# Substitutions in a minibinder against methyltransferase-like 26

Target, methyltransferase-like 26 from Xenopus tropicalis: MLVAAAADRNKGPILEVLQQYVDPAAPKVRALEVASGTGQHCAHFAQALPNLHLVPSELDPHSRQSISAYISHWSLSNVEQPRTLDSSKSWETWGFSPNSLHLIICINMIHITEPSCTQGLFKGAGHLLMPGGVLFTYGPYSVNGILTPQSNVDFNISLKRRNPAWGIWDTSDLQNLATTCGMSLERMVDMPANNKCLIFRKK

Starting binder, 83 residues: MEFKNLRDAAEKFGALFDEAVESGNFIKVLDVGMDIMEKYGGEEASLPARMLFVSVPRWWGPDPKDLEMDFRYVKDALEEAVR

The predicted pose of the binder on its target:
């Protein structure tokens, strides 16, 4: 099992927001997690939310092996085995029917990928979410062209030096992308560590 | 940054980590960590580089104490891997 210390720090705060979008009265809430990383988030969410049926995914096979180890270690019955998923590929290849998901979760992917991965995430969410479904993202974002605090500015400079296609997205650009995909930015939630949750709702 | 092998990478990471603890500025540690991830993150035998691969994109917190704790964990794992 791989361990990312930051995932241990942020899984609780993220769950506090995420659980507001998982109706406890619903018999089953179907969710896809894109870029599940080590599996620490999906394990934590599945333990806290018994009616959440979660499909984790990762492009990296070592990450998928770690996710499987978390499922086995905690005997998680509400988590499927991780899928191989590249969000830059057409959503038809992801293995889900249109209008079939209540929730799509993406934690800390958007700022450290090619733009086609983010564009594909939003396009896939627009097709795969049922009406009223939610795309839930977490990470650093700028707002109205302003990136704060200085540590996020420094991080963004470092990302762009590594790959000029990477970088922290502005919430207005994500809102425009969401609109083209039949979704709207419903809520921004300030989070510890100068991050945010963004909640996009499918019409 | 270039590395002769994983041992050299671990040594360079540790040196930049020690500087960052004194200065409170961990950008160089992040940059060298990304270089290690790029070179060694796909190799079967380099568990610490795989830990960097899954950790670096997922943990940007601005608090120097959080960064010190995270990078110390990675430093210790790199040192163990080359022992």
């Amino acid at each position: 099992m791989l361990v990312a210390a930051a995932a241990d720090r942020n899984k609780g705060p993220i769950l506090e927001v995420l659980q507001q979008y998982v109706d406890p009265a619903a018999p089953k809430v179907r969710a896809l997690e894109v870029a599940s990383g080590t599996g620490q988030h999906c394990a934590h969410f599945a333990q806290a939310l018994p009616n959440l049926h979660l499909v984790p995914s990762e492009l990296d096979p070592h990450s998928r092996q770690s996710i499987s180890a978390y499922i086995s270690h905690w005997s998680l019955s509400n988590v499927e085995q991780p899928r191989t998923l590249d969000s830059s590929k057409s959503w038809e290849t992801w293995g889900f029917s249109p209008n079939s998901l209540h929730l799509i979760i993406c934690i800390n992917m958007i700022h450290i990928t090619e733009p086609s991965c983010t564009q594909g995430l939003f396009k896939g969410a627009g097709h795969l979410l049922m009406p009223g479904g939610v795309l839930f993202t977490y990470g650093p974002y700028s707002v109205n062209g302003i990136l704060t605090p200085q540590s996020n500015v420094d991080f963004n400079i470092s990302l762009k030096r590594r790959n000029p296609a990477w970088g922290i997205w502005d919430t207005s650009d994500l809102q425009n992308l969401a609109t083209t995909c039949g979704m709207s930015l419903e809520r921004m939630v300030d989070m510890p560590a100068n991050n945010k949750c963004l909640i996009f709702r499918k019409k | 940054m270039e590395f002769k092998n994983l041992r050299d990478a671990a040594e360079k990471f540790g040196a930049l980590f020690d500087e960052a603890v004194e200065s409170g500025n961990f950008i160089k540690v992040l940059d060298v960590g990304m270089d290690i991830m790029e070179k060694y993150g796909g190799e079967e035998a380099s568990l610490p580089a795989r830990m960097l691969f899954v950790s670096v994109p997922r943990w940007w917190g601005p608090d120097p104490k959080d960064l010190e704790m995270d990078f110390r964990y990675v430093k210790d794992a790199l040192e163990e891997a080359v022992r």

The site on the target combines basic residues (R9, R162), nonpolar surfaces (L2, I112, F155) and a polar region formed by E58, N108 and the backbone of A35 and I107. The binder meets it with helices 2, 3 and 4 and the loop after helix 3.

All structures and outcomes here are computed predictions, untested by experiment. Each step alters the best design so far, called the template, and is compared with it.

## 1. R58I/W59I

Predicted affinity falls with R58I/W59I in helix 3. In the template, binder R58 forms a salt bridge with target E58 and hydrogen bonds to the backbone of target A35 and I107, while binder W59 only grazes target A6 and N108. Isoleucine offers neither charge nor side-chain hydrogen bonds, and the variant cannot be placed reliably. Losing the arginine is a plausible cause, although this step does not separate the substitutions.

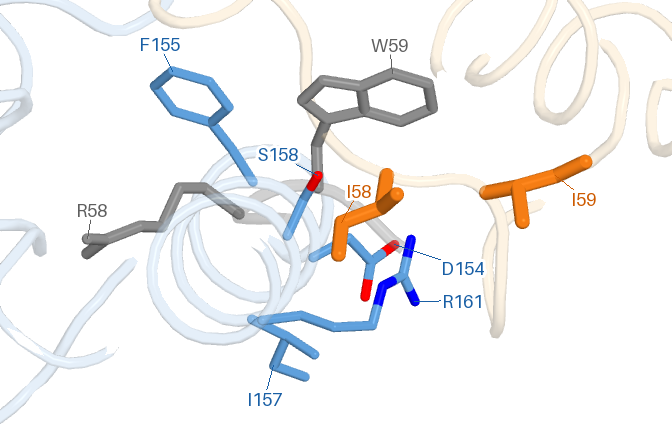
R58I/W59I, with the old binder overlaid on the new pose, old side chains in gray, new ones in orange, and target residues including F155, S158 and R161 in blue. Each close-up shows one of several predicted models, with close polar atoms joined by dashes; the text follows the consensus of the predictions, so the two can differ.

## 2. P62V

The loop substitution P62V is expected to give a weaker binder. Binder P62 makes only marginal contact with target S151, A193 and N194, and the valine variant has an uncertain pose. Such light contacts do not explain the decrease.

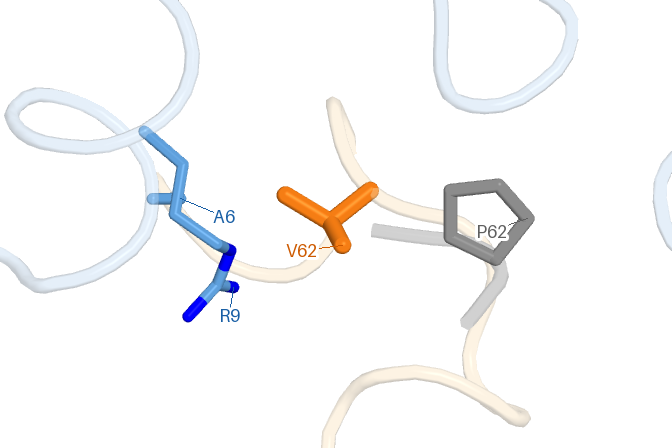
P62V near target A6 and R9, with the old binder overlaid on the new pose.

## 3. R58Y

With R58Y, predicted affinity decreases. Tyrosine cannot replace the salt bridge to target E58 and is less able to donate hydrogen bonds to the target backbone. No dependable pose emerges. Together with step 1, this suggests that the site needs arginine's charge and reach more than bulk.

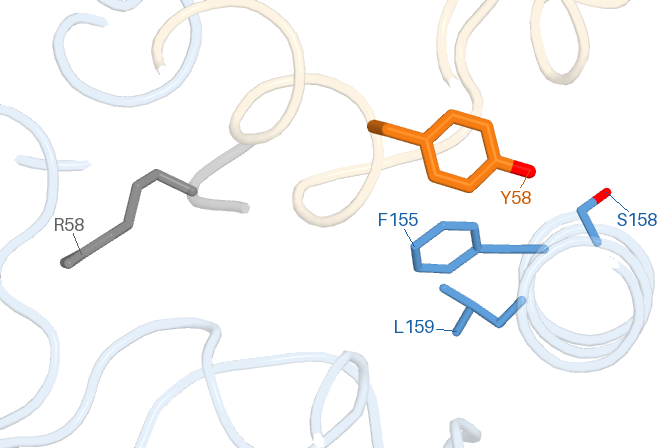
R58Y with target F155, S158 and L159, the old binder superimposed on the new pose.

## 4. F53Y/W60N

F53Y/W60N leaves predicted affinity about the same. In the template, binder F53 in helix 3 rests against target D60, and binder W60 in the loop against target F155. The variant's placement is uncertain, so contacts cannot show why the more polar pair is tolerated. It is not carried forward.

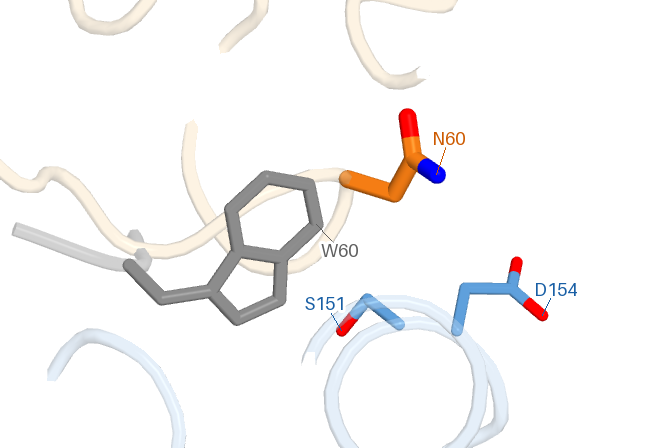
W60N with target S151 and D154, the old binder superimposed on the new pose.

## 5. E44S/W60F

Predicted affinity falls for E44S/W60F. Binder E44, in helix 3, has no persistent partner on the target, whereas W60 lies against target F155. Phenylalanine keeps an aromatic ring, yet the complex is no longer modelled with confidence. Either substitution could be responsible.

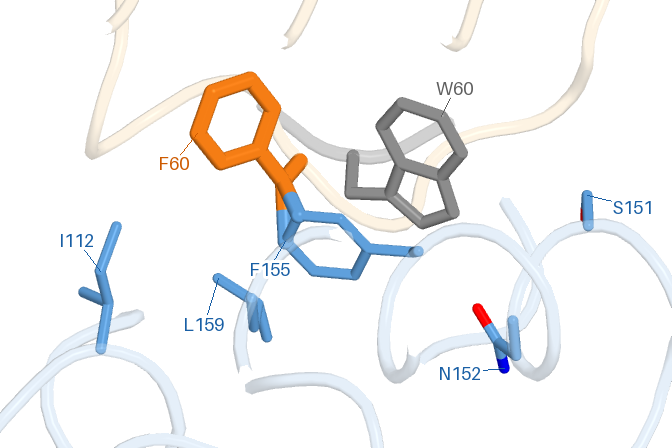
W60F with target I112, F155 and L159.

## 6. D70S

D70S, in helix 4, lowers predicted affinity. Binder D70 forms a salt bridge with target R9, which neutral serine cannot do, and the variant lacks a reliable pose. A negative charge here probably helps to anchor the helix.

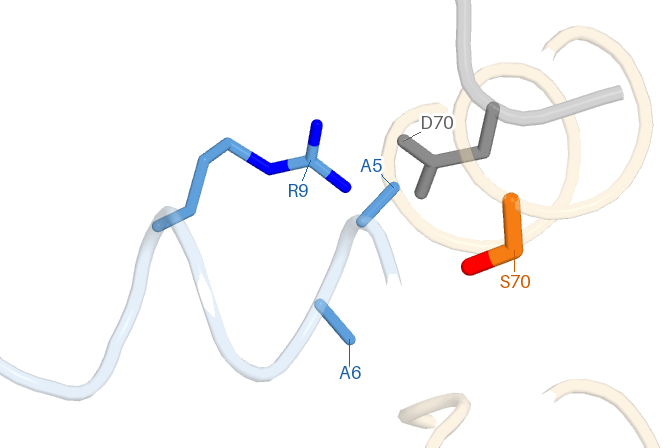
D70S with target A5, A6 and R9.

## 7. E38Y/W60E

The E38Y/W60E variant is expected to be a weaker binder. It removes the salt bridge from binder E38, in helix 2, to target R162, and puts a charge where binder W60 meets the nonpolar ring of target F155. Both changes could be costly, but the pose is uncertain and their effects are not separated.

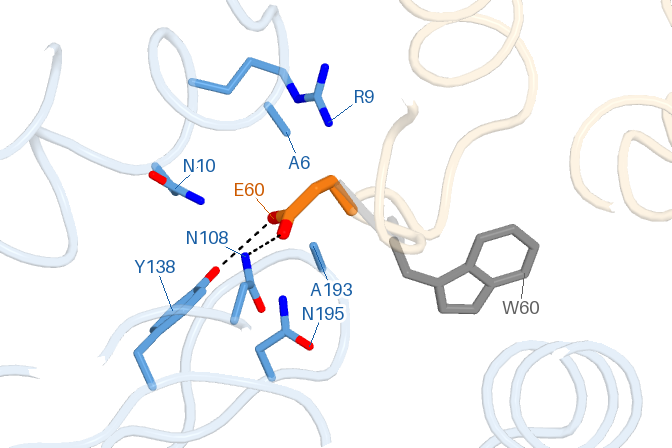
W60E with target R9, N10, N108 and Y138.

## 8. W60L

W60L on its own decreases predicted affinity. The smaller leucine replaces the broad ring lying against target F155, and the binder has no well-defined placement. Hydrophobicity alone seems insufficient here. Tryptophan cannot be called essential, however, because W60N together with F53Y leaves the prediction about level.

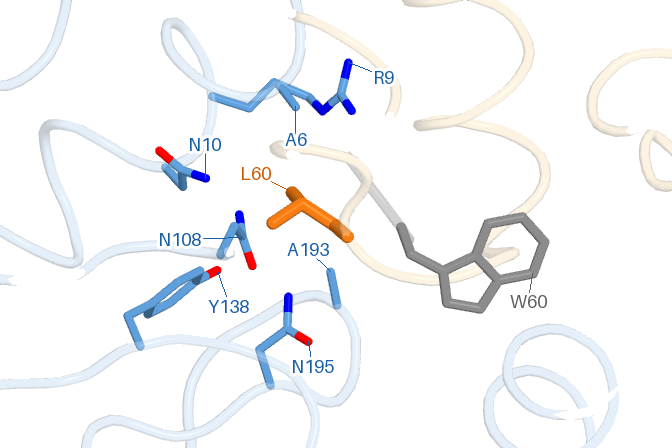
W60L with target A6, N108, Y138 and A193.

## 9. R50Y

Predicted affinity is essentially unchanged by R50Y in helix 3. Binder R50 leans on target H62. Tyrosine keeps that contact, reaches target L2 and hydrogen bonds to target D60 and S63. Nearby, binder L47 and M51 gain packing on target L2, but binder F53 leaves target D60 and binder V54 leaves target L2 and T38. Gains and losses appear to cancel, and the starting design remains the template.

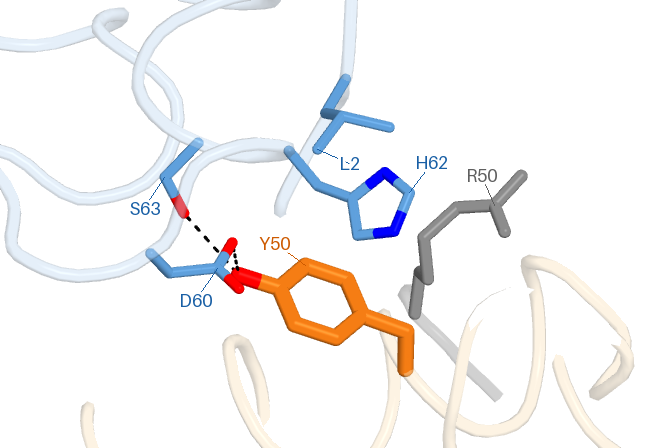
R50Y with target L2, D60, H62 and S63.

## 10. D35G/D70W

D35G/D70W brings a fall in predicted affinity. It removes the salt bridges from binder D35 to target R162 and from binder D70 to target R9, leaving no trustworthy pose. Glycine may also destabilize helix 2. The result agrees with step 6, although the share of each substitution is unknown.

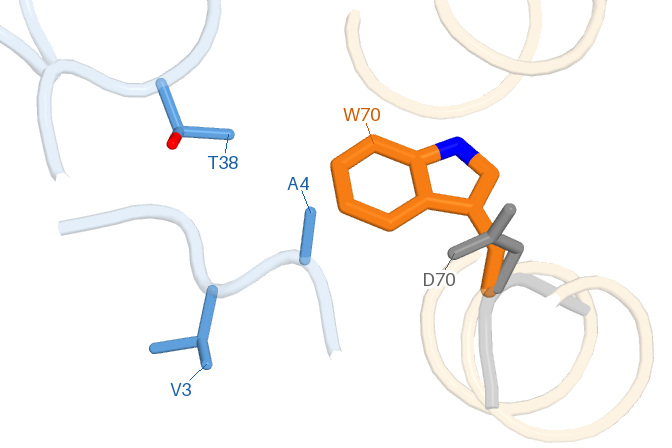
D70W with target V3, A4 and T38, the old binder overlaid on the new pose.

## 11. M69E

With M69E, in helix 4, predicted affinity rises. Binder M69 only brushes target R9, whereas glutamate forms a salt bridge with it, joining binder D66 and D70 around the same arginine. Better charge complementarity is the likely reason. Elsewhere, binder M51 takes over contact with target L2 from V54, and binder F53 and V54 lose target D60 and T38, respectively. This variant becomes the template.

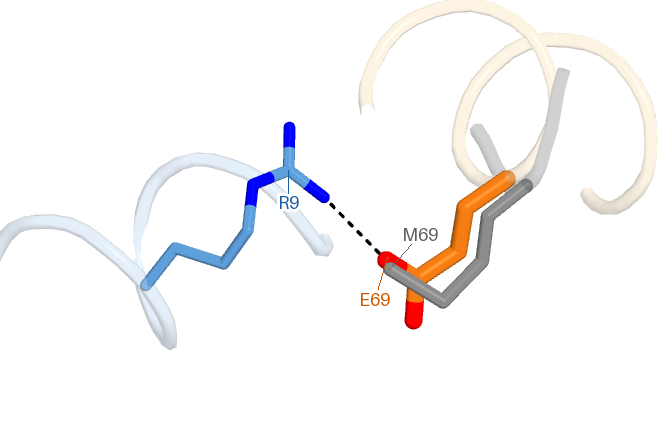
M69E with target R9.

## 12. P62D

P62D makes little difference to predicted affinity. In the new template, binder P62 sits against target A193 and N194; aspartate keeps the N194 contact and adds a hydrogen bond to it. The pose shifts, with binder E43 and V54 gaining contacts while binder L30, M51 and P57 lose packing on target F155, L2 and I112, respectively. These changes may offset one another, and the template keeps proline.

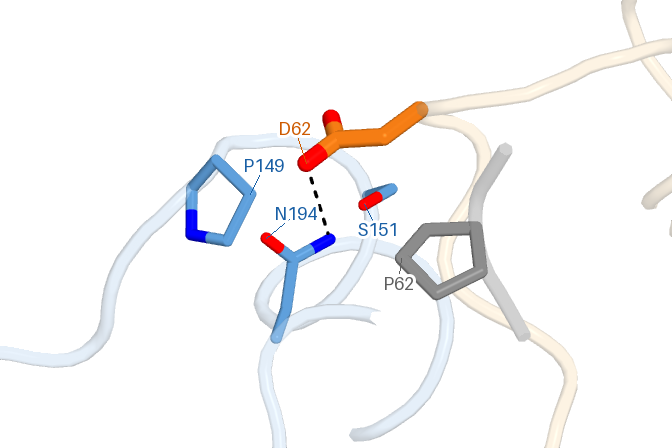
P62D with target P149, S151 and N194, the old binder overlaid on the new pose.

## 13. S55A/P62D

Predicted affinity holds about steady with S55A/P62D. Binder S55, in helix 3, lightly touches target A4 and T38, and alanine has no lasting contact, so there is probably little to lose. Binder D62 again hydrogen bonds to target N194. Binder E43 and F53 gain contacts as M51 and W59 lose others. Neither substitution is retained.

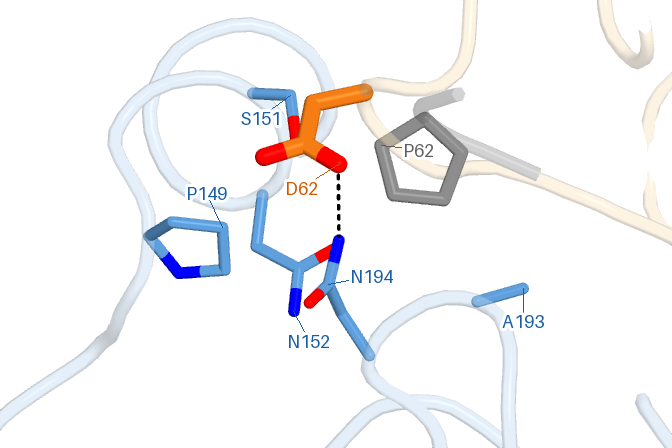
P62D with target S151, N152, A193 and N194.

## 14. P57L/Y73Q

Predicted affinity increases greatly with P57L/Y73Q. In helix 3, binder L57 keeps proline's packing on target I112 and its backbone hydrogen bond to target H111. In helix 4, binder Y73 scarcely reaches target V3, whereas glutamine hydrogen bonds to the backbone of target V3 and A5. Binder R58 and W59 gain hydrogen bonds to target H111 and N108, respectively, although binder D31 and R50 give up some contact.

Glutamine may secure the target's N-terminal segment, and replacing proline may relax helix 3, but neither substitution is tested alone. Both enter the template.

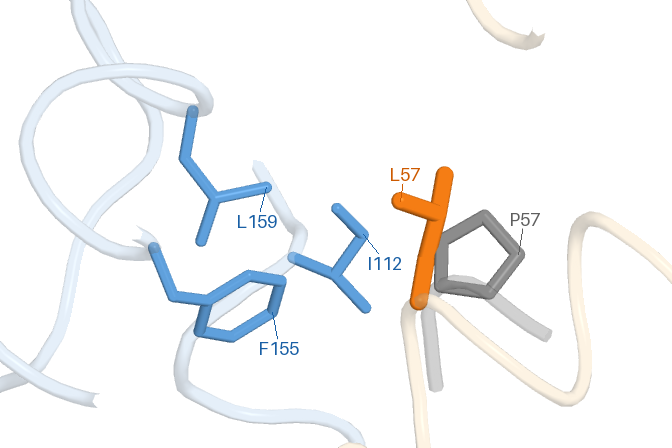
P57L with target I112, F155 and L159.

## 15. W59N

W59N is expected to give a stronger binder. In this template, binder W59 lies against target A4, A6, A7, T38, H41 and N108 and hydrogen bonds to N108. Asparagine gives up most of that packing, but keeps the A6 contact and the N108 bond and adds a hydrogen bond to target N10. A compact amide probably suits the space between these target asparagines better than a bulky ring. Elsewhere, binder D70 gains packing on target A6, while contacts with target S158 and the bond from binder L57 to target H111 are lost. W59N is retained.

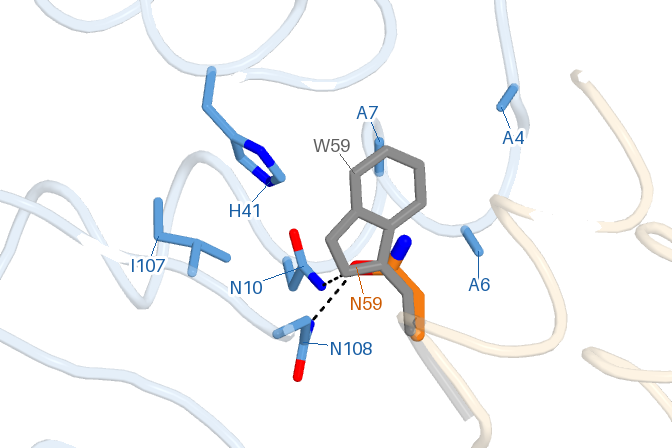
W59N with target A6, N10, H41 and N108.

## The best design and what the predictions favor

The best design carries P57L/W59N/M69E/Y73Q. Its predicted affinity is far higher than that of the start, and its interface is modelled with confidence.

Final binder: MEFKNLRDAAEKFGALFDEAVESGNFIKVLDVGMDIMEKYGGEEASLPARMLFVSVLRNWGPDPKDLEEDFRQVKDALEEAVR

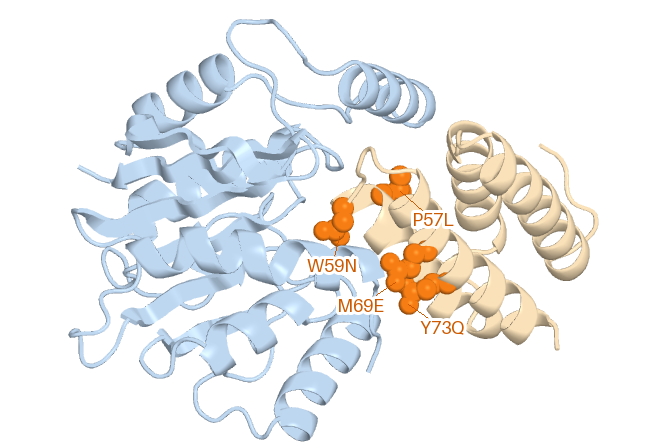
The final complex, with the target in pale blue, the binder in pale orange and side chains that differ from the start as orange spheres.

The predictions favor arginine at binder position 58, pairing with target E58 and bonding to the nearby backbone, with a small amide at position 59 to link target N10 and N108. They also favor acidic side chains around the target's arginines: binder D66, E69 and D70 at R9 and, on less direct evidence, binder D35 and E38 at R162.

Binder L30 and W60 supply nonpolar packing against target F155. Binder L57, on target I112, and Q73, bonded to the target's N-terminal backbone, are favored as a pair.

The predictions argue against replacing binder R58, removing the acids that face target arginines, or placing leucine at position 60 or valine at 62. Extra hydrogen bonds from binder positions 50 and 62 come with lost packing elsewhere and bring no clear gain in predicted affinity.